# Side-chain substitutions in a minibinder against a PorT family protein

Target, a PorT family protein from a Flavobacteriaceae bacterium: MKKFQLFIAVALFGMTFAVAQDVSFAATAGYVSGHQKVESAGFEASGSESGVFVGGLADIAVSDKFHVQPELVFSAISDFNSLTMPIMAKFYVADSFNLQAGPTLNYVLEESGDETTNFGILVGGGAGYDFGDKWFAQARYNFQINDYYTGDASDTSNKINMLTIGVGYKFN

Starting minibinder, 64 residues: ESKGQRLERLKNEYIEAAKSGSPKAEELKEKLKEAFIEIHPKHIMKKLKKRLAEQFAEKVLEAQ

The predicted pose of the binder on its target:
Amino acid sequence: MKKFQLFIAVALFGMTFAVAQDVSFAATAGYVSGHQKVESAGFEASGSESGVFVGGLADIAVSDKFHVQPELVFSAISDFNSLTMPIMAKFYVADSFNLQAGPTLNYVLEESGDETTNFGILVGGGAGYDFGDKWFAQARYNFQINDYYTGDASDTSNKINMLTIGVGYKFN
Amino acid sequence: ESKGQRLERLKNEYIEAAKSGSPKAEELKEKLKEAFIEIHPKHIMKKLKKRLAEQFAEKVLEAQ
């Protein structure tokens, strides 16, 4: 799958960039809630389901107050397991508090059909808080901007927005 | 027949059966719910499948 290979290539590029900058590496884990809206034949149904996530990240300090933070995250929601790559811009508005914004690339690991894609593109933001040098917390809300439905039926769509709340630990 | 065409056909058959009081209405409702799930295979979260399919079928009938 070219899209999966592109996803992996972007993640590897971020790791290469991280070696050239002032970088911290961290593990992260937390809670994810997906709010799913499904439209078929012009009628919409929606609901939410939650799960957990675990992953790693590179926190790249471009300057004292501006960081870029690529992440590679496994998200587990029943029948919707995903490999997710947030790429967040982080702006420290106080010594330990940052605001975040950026894209998230999502690849659903479940089998898809002829009229569905495994690839999700989301945009969103959030906030983070550092507890000293090692531990931090962050929360985000991401809106899906593409559609998992790729077929020709009009008034048909399947989108999932994501809330994440997690903690992380920096190794260095 | 595409999955979208099947869904649209079952939607119309269900509406007709429900309006006429046909004993087939309940069978057609269940088929409609299955067609809804099939158009989005494995991309409806597990705990939502039955609930969203029921919600969809209810909204279809309410609009009549």

The site centres on target strands running from G34 to E49, with neighbouring strands and loops alongside. The binder meets it with three helices and the loop joining helices 2 and 3. All structures and effects on binding described here come from computation, with no experimental measurement. Each round tests one binder substitution against the running best, initially the starting design.

## Round 1: F36Q

Computed binding goes down sharply with F36Q. In helix 2, phenylalanine rests against target V38 and S40, whereas the glutamine variant cannot be placed reliably on the target. A polar amide is probably a poor replacement for the ring's nonpolar surface.

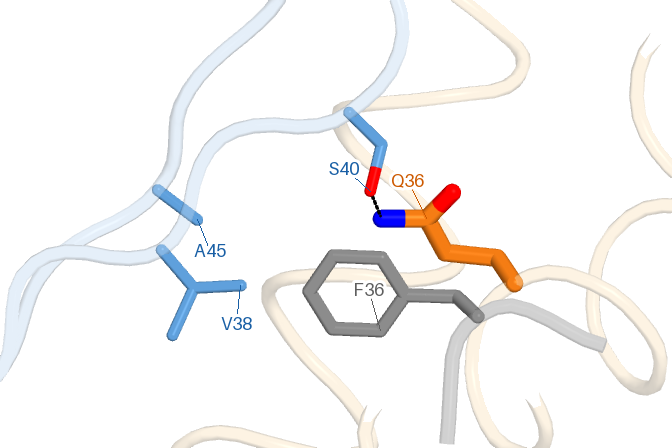
F36Q beside target V38, S40 and A45, with the old side chain gray, the new one orange and target residues blue. Each close-up shows one of several predicted models, with close polar atoms joined by dashes; the text goes by what most predictions agree on, which may be fewer bonds.

## Round 2: L48F

L48F brings a large predicted loss. The helix 3 leucine lies across target G47, S48 and E49, and phenylalanine yields no trustworthy bound arrangement. Glycine leaves the strand's backbone exposed, and a rigid ring may fit poorly against it here.

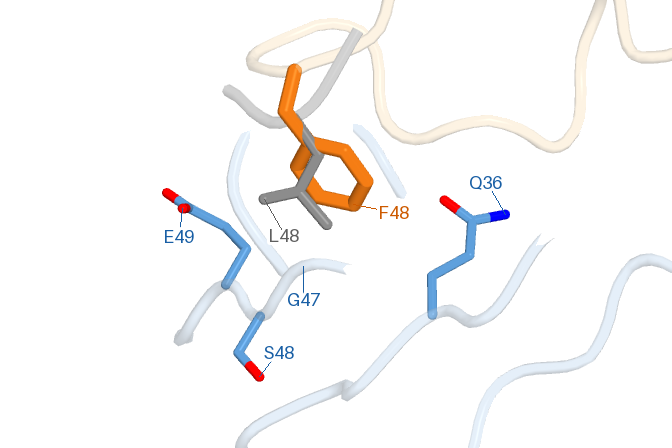
L48F with target Q36, G47, S48 and E49.

## Round 3: H43M

H43M is predicted to bind better and becomes the running best. This loop position keeps its backbone hydrogen bonds to target Q36 and N158 and its contact with Y148. It trades contact with target S112 and a hydrogen bond to the T117 backbone for packing against V108 and T116. Flexible, nonpolar methionine seems to suit this patch, although binder H40 loses its hydrogen bond to target S40.

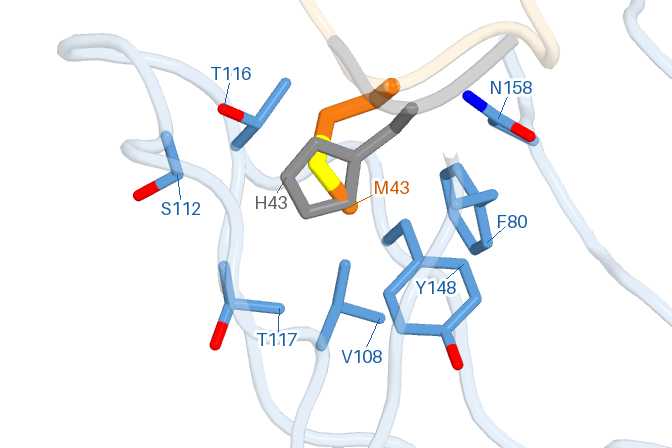
H43M among target V108, S112, T116, T117 and Y148.

## Round 4: Q55H

The modelled interaction gets much weaker with Q55H in helix 3. Both residues touch target A45, but only glutamine hydrogen-bonds to the S46 backbone. Binder K59 also loses its bond to the backbone of target E44. The ring probably cannot reproduce glutamine's reach toward the strand.

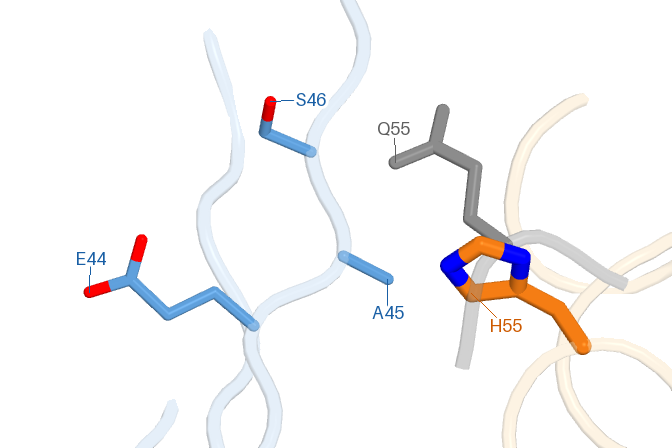
Q55H alongside target E44, A45 and S46.

## Round 5: F36M

F36M ranks lower than the running best. Methionine retains contact with target V38 but gives up S40. Together with the glutamine result, this suggests that the breadth of the aromatic ring matters as well as its nonpolar character.

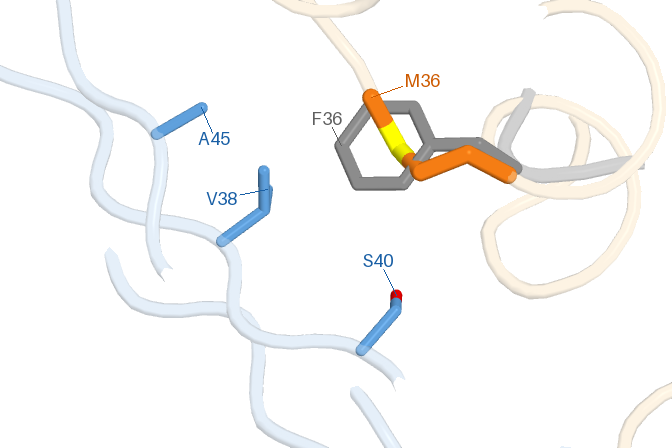
F36M near target V38, S40 and A45.

## Round 6: L48M

With L48M, computed binding goes down steeply. Methionine touches the same target residues as leucine, G47 through E49, so the local contacts do not explain the drop. Farther away, binder H40 leaves target N158 and bonds to S40.

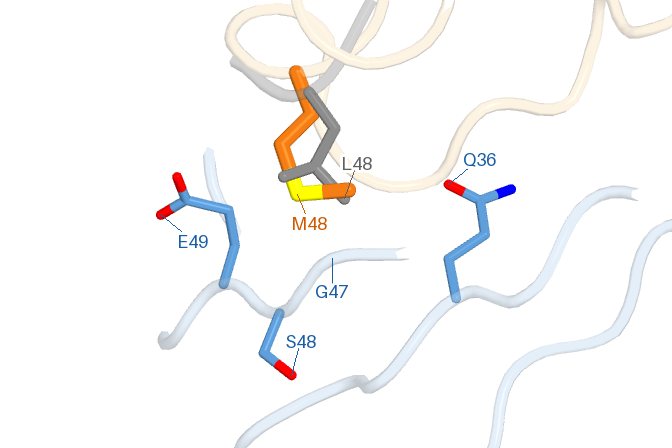
L48M against target Q36 and G47 through E49.

## Round 7: V60A

V60A is predicted to bind far worse. Alanine still meets target F43 from helix 3, but presumably covers less of the ring than valine. Binder R51 also loses its salt bridge to target E49, and new contacts from binder K11 to target A41 and F43 do not compensate.

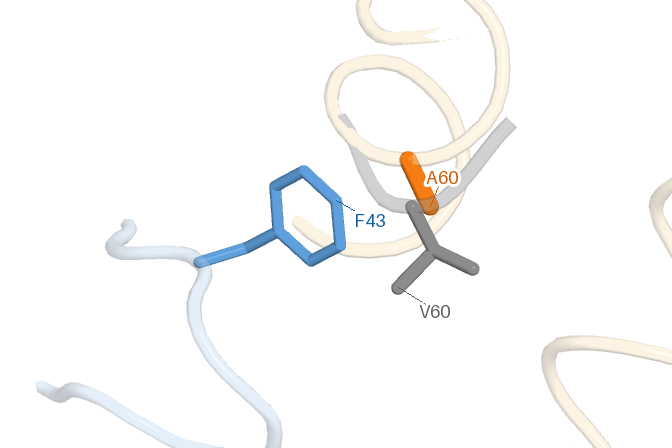
V60A facing target F43.

## Round 8: L48Y

L48Y ranks far lower. Of leucine's target contacts, tyrosine keeps only E49, and binder M43 loses its backbone hydrogen bond to target Q36. As with phenylalanine, an aromatic ring may keep the helix from settling onto the strand.

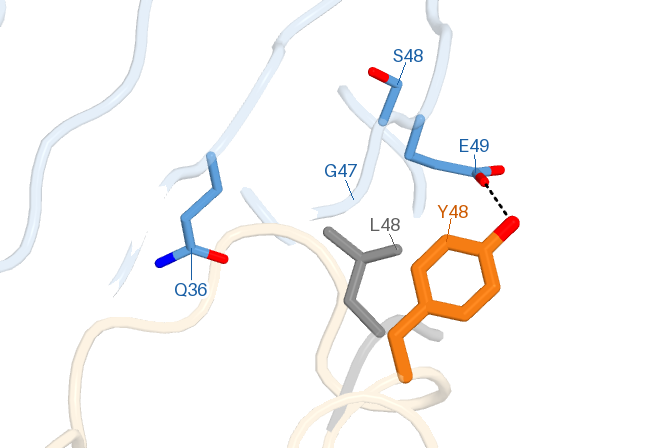
L48Y beside target Q36, G47, S48 and E49.

## Round 9: L52F

A predicted loss follows L52F in helix 3. Phenylalanine keeps leucine's contacts with target A45 and S46 and adds Q36, V38 and G47, but the salt bridge from binder R51 to target E49 disappears. The extra bulk may disturb neighbouring interactions.

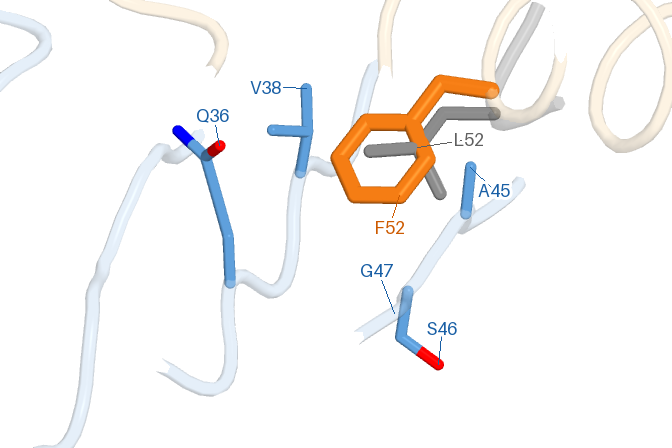
L52F with target Q36, V38, A45, S46 and G47.

## Round 10: L52W

L52W weakens the modelled interaction. Tryptophan reaches target V38 in addition to A45 and S46, and the binder shifts position. Binder F36 exchanges target V38 for F43, suggesting that the large ring displaces existing packing.

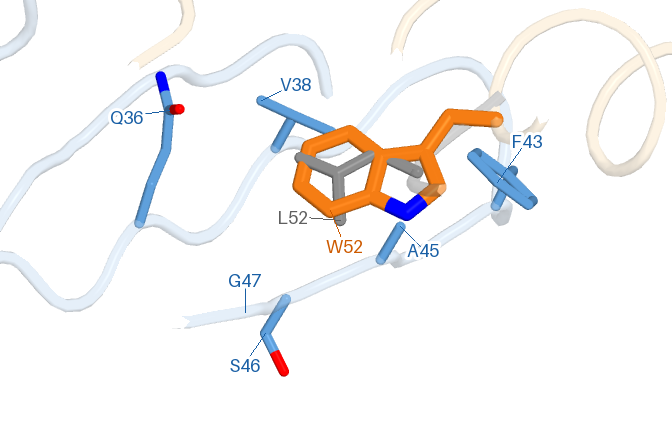
L52W amid target Q36, V38, F43, A45 and S46.

## Round 11: K46V

K46V produces a large predicted loss. Either residue touches target D79 from the start of helix 3, but valine has no positive charge to complement it, and its branched shape is less suited to a helix. Both properties may contribute. Binder M43 also loses its backbone bond to target N158.

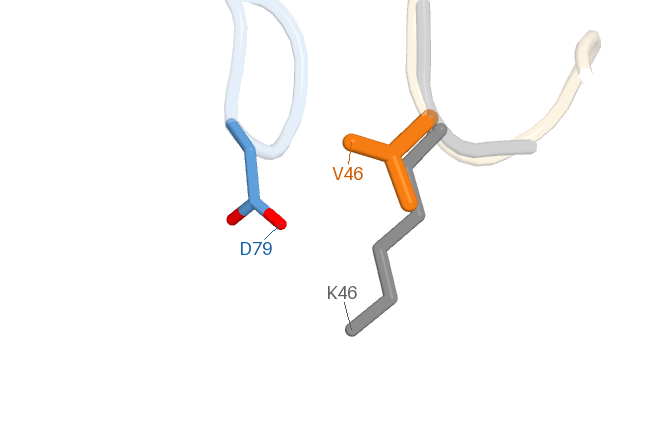
K46V next to target D79.

## Round 12: P41D

Computed binding goes up with P41D, which joins H43M in the running best. The loop proline only grazes target E111, G113 and T116, while aspartate settles against G113. Binder H40 loses contact with target N158 but gains hydrogen bonds to S40 and the E39 backbone. Removing proline's constraint may let the loop adjust, with a small polar side chain suiting the exposed target backbone.

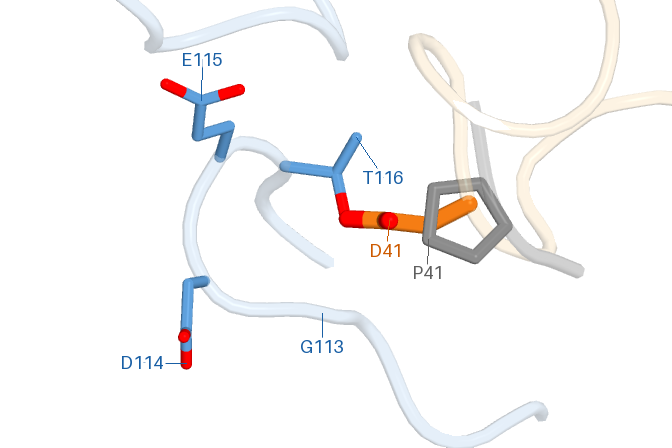
P41D by target G113, D114, E115 and T116.

## Round 13: K47L

K47L ranks far below the running best. In helix 3, leucine preserves the contact with target E49 and adds S78. It also puts a nonpolar group where a positive charge faced an acidic residue, which plausibly outweighs the added packing.

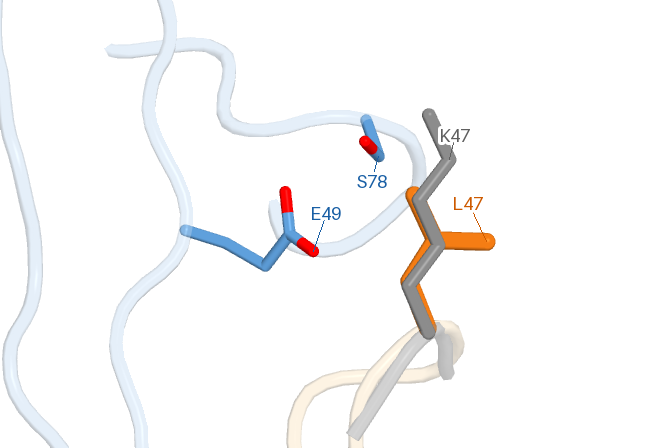
K47L with target E49 and S78.

## Round 14: L48M with D41 present

L48M now leaves computed binding essentially unchanged, and the running best keeps leucine. Methionine adds target Q36 to the contacts with G47 through E49, while binder K46 loses hold of target D79. The contrast with round 6 suggests that tolerance for methionine depends on the nearby binder loop.

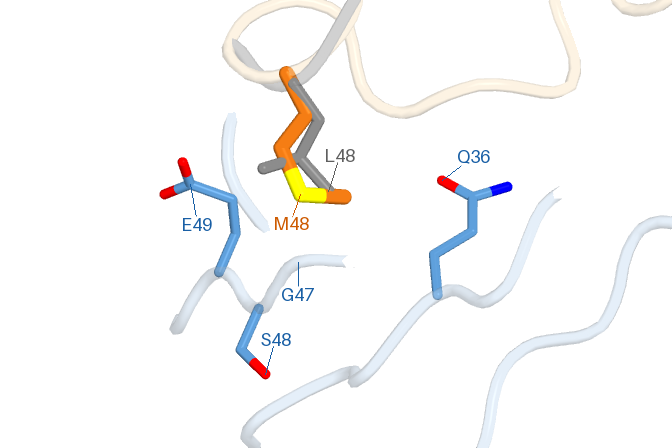
L48M near target Q36, G47, S48 and E49.

## Round 15: L52W with D41 present

In this background, L52W is predicted to bind much worse. Tryptophan again adds target V38, along with Q36. However, binder M45 loses target I160, and hydrogen bonds from binder H40 to target E39 and binder K46 to target D79 disappear. Crowding would fit every aromatic replacement tried here.

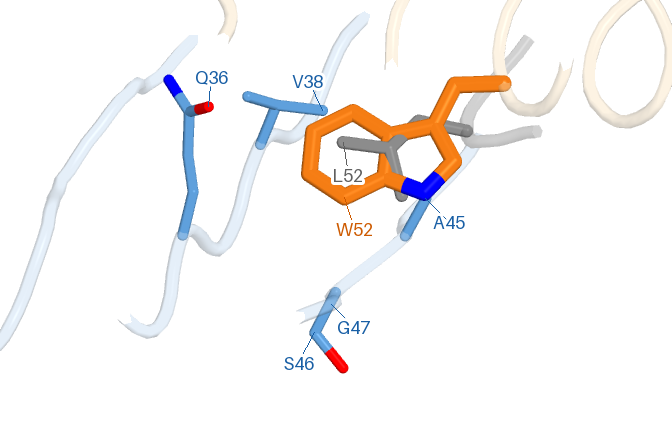
L52W against target Q36, V38, A45, S46 and G47.

## Round 16: I39Q

I39Q gives a predicted gain and is carried forward. The helix 2 isoleucine merely brushes target S40, Y149, A153 and T156, whereas glutamine hydrogen-bonds to S40. Binder D41 also gains a bond to the backbone of target G113. An amide appears to make better use of the serine than a loosely packed hydrocarbon does.

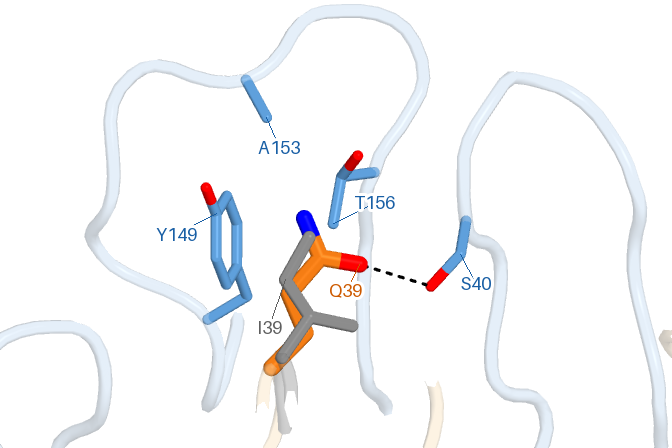
I39Q among target S40, Y149, A153 and T156.

## Round 17: K11E

The modelled interaction gets weaker with K11E. Lysine reaches from helix 1 to rest on target A41, while glutamate only skims A41 and F43. Shorter reach may be responsible, though the charge reversal could also matter.

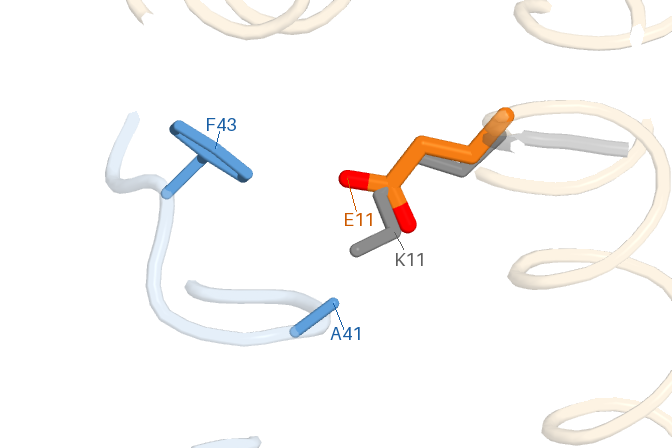
K11E opposite target A41 and F43.

## Round 18: H40L

H40L sends computed binding sharply down. At the end of helix 2, leucine maintains packing with target V38 but cannot supply histidine's hydrogen bonds to S40 and N158. The bonds from binder Q39 to target S40 and binder D41 to target G113 also vanish, suggesting that histidine supports a wider polar network.

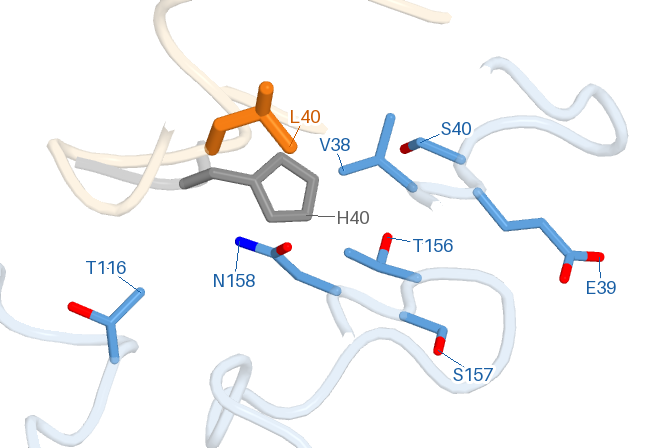
H40L surrounded by target V38, E39, S40, T116 and N158.

## The final design

The best design combines H43M, P41D and I39Q. It is predicted to bind far better than the start, and its interface is modelled with confidence.

Final sequence: ESKGQRLERLKNEYIEAAKSGSPKAEELKEKLKEAFIEQHDKMIMKKLKKRLAEQFAEKVLEAQ

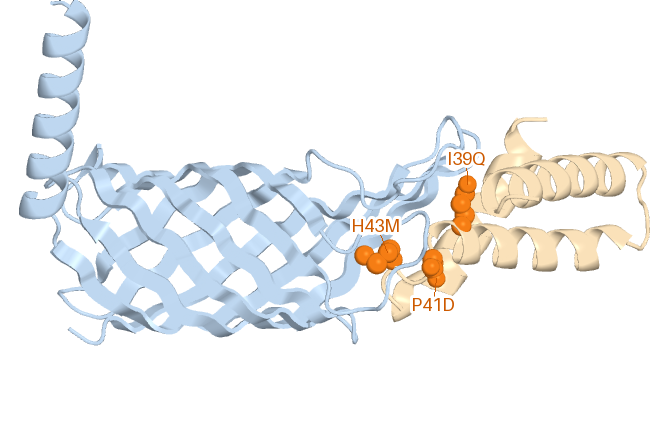
The whole final complex, with the target pale blue, the binder pale orange and the I39Q, P41D and H43M side chains as orange spheres.

## What this target wants from a binder

Around helix 2 and the following loop, the predictions favor an aromatic F36, hydrogen-bonding Q39 and H40 facing target S40, and a small polar D41 beside target G113. Nonpolar binder M43 lies against target V108 and Y148. Binder M45, which is never varied, covers target I77, F80 and I160.

Along helix 3, they favor lysines at 46 and 47 near target D79 and E49, leucines at 48 and 52 against the strand, glutamine at 55 to reach the target backbone, and valine at 60 against target F43. In helix 1, lysine is preferred to glutamate at 11.

The predictions argue against aromatic rings at binder positions 48 and 52, less nonpolar bulk at 36 or 60, and nonpolar replacements at 40, 46 or 47. Added contacts appear to be a poor trade when they cost hydrogen bonds or charge complementarity.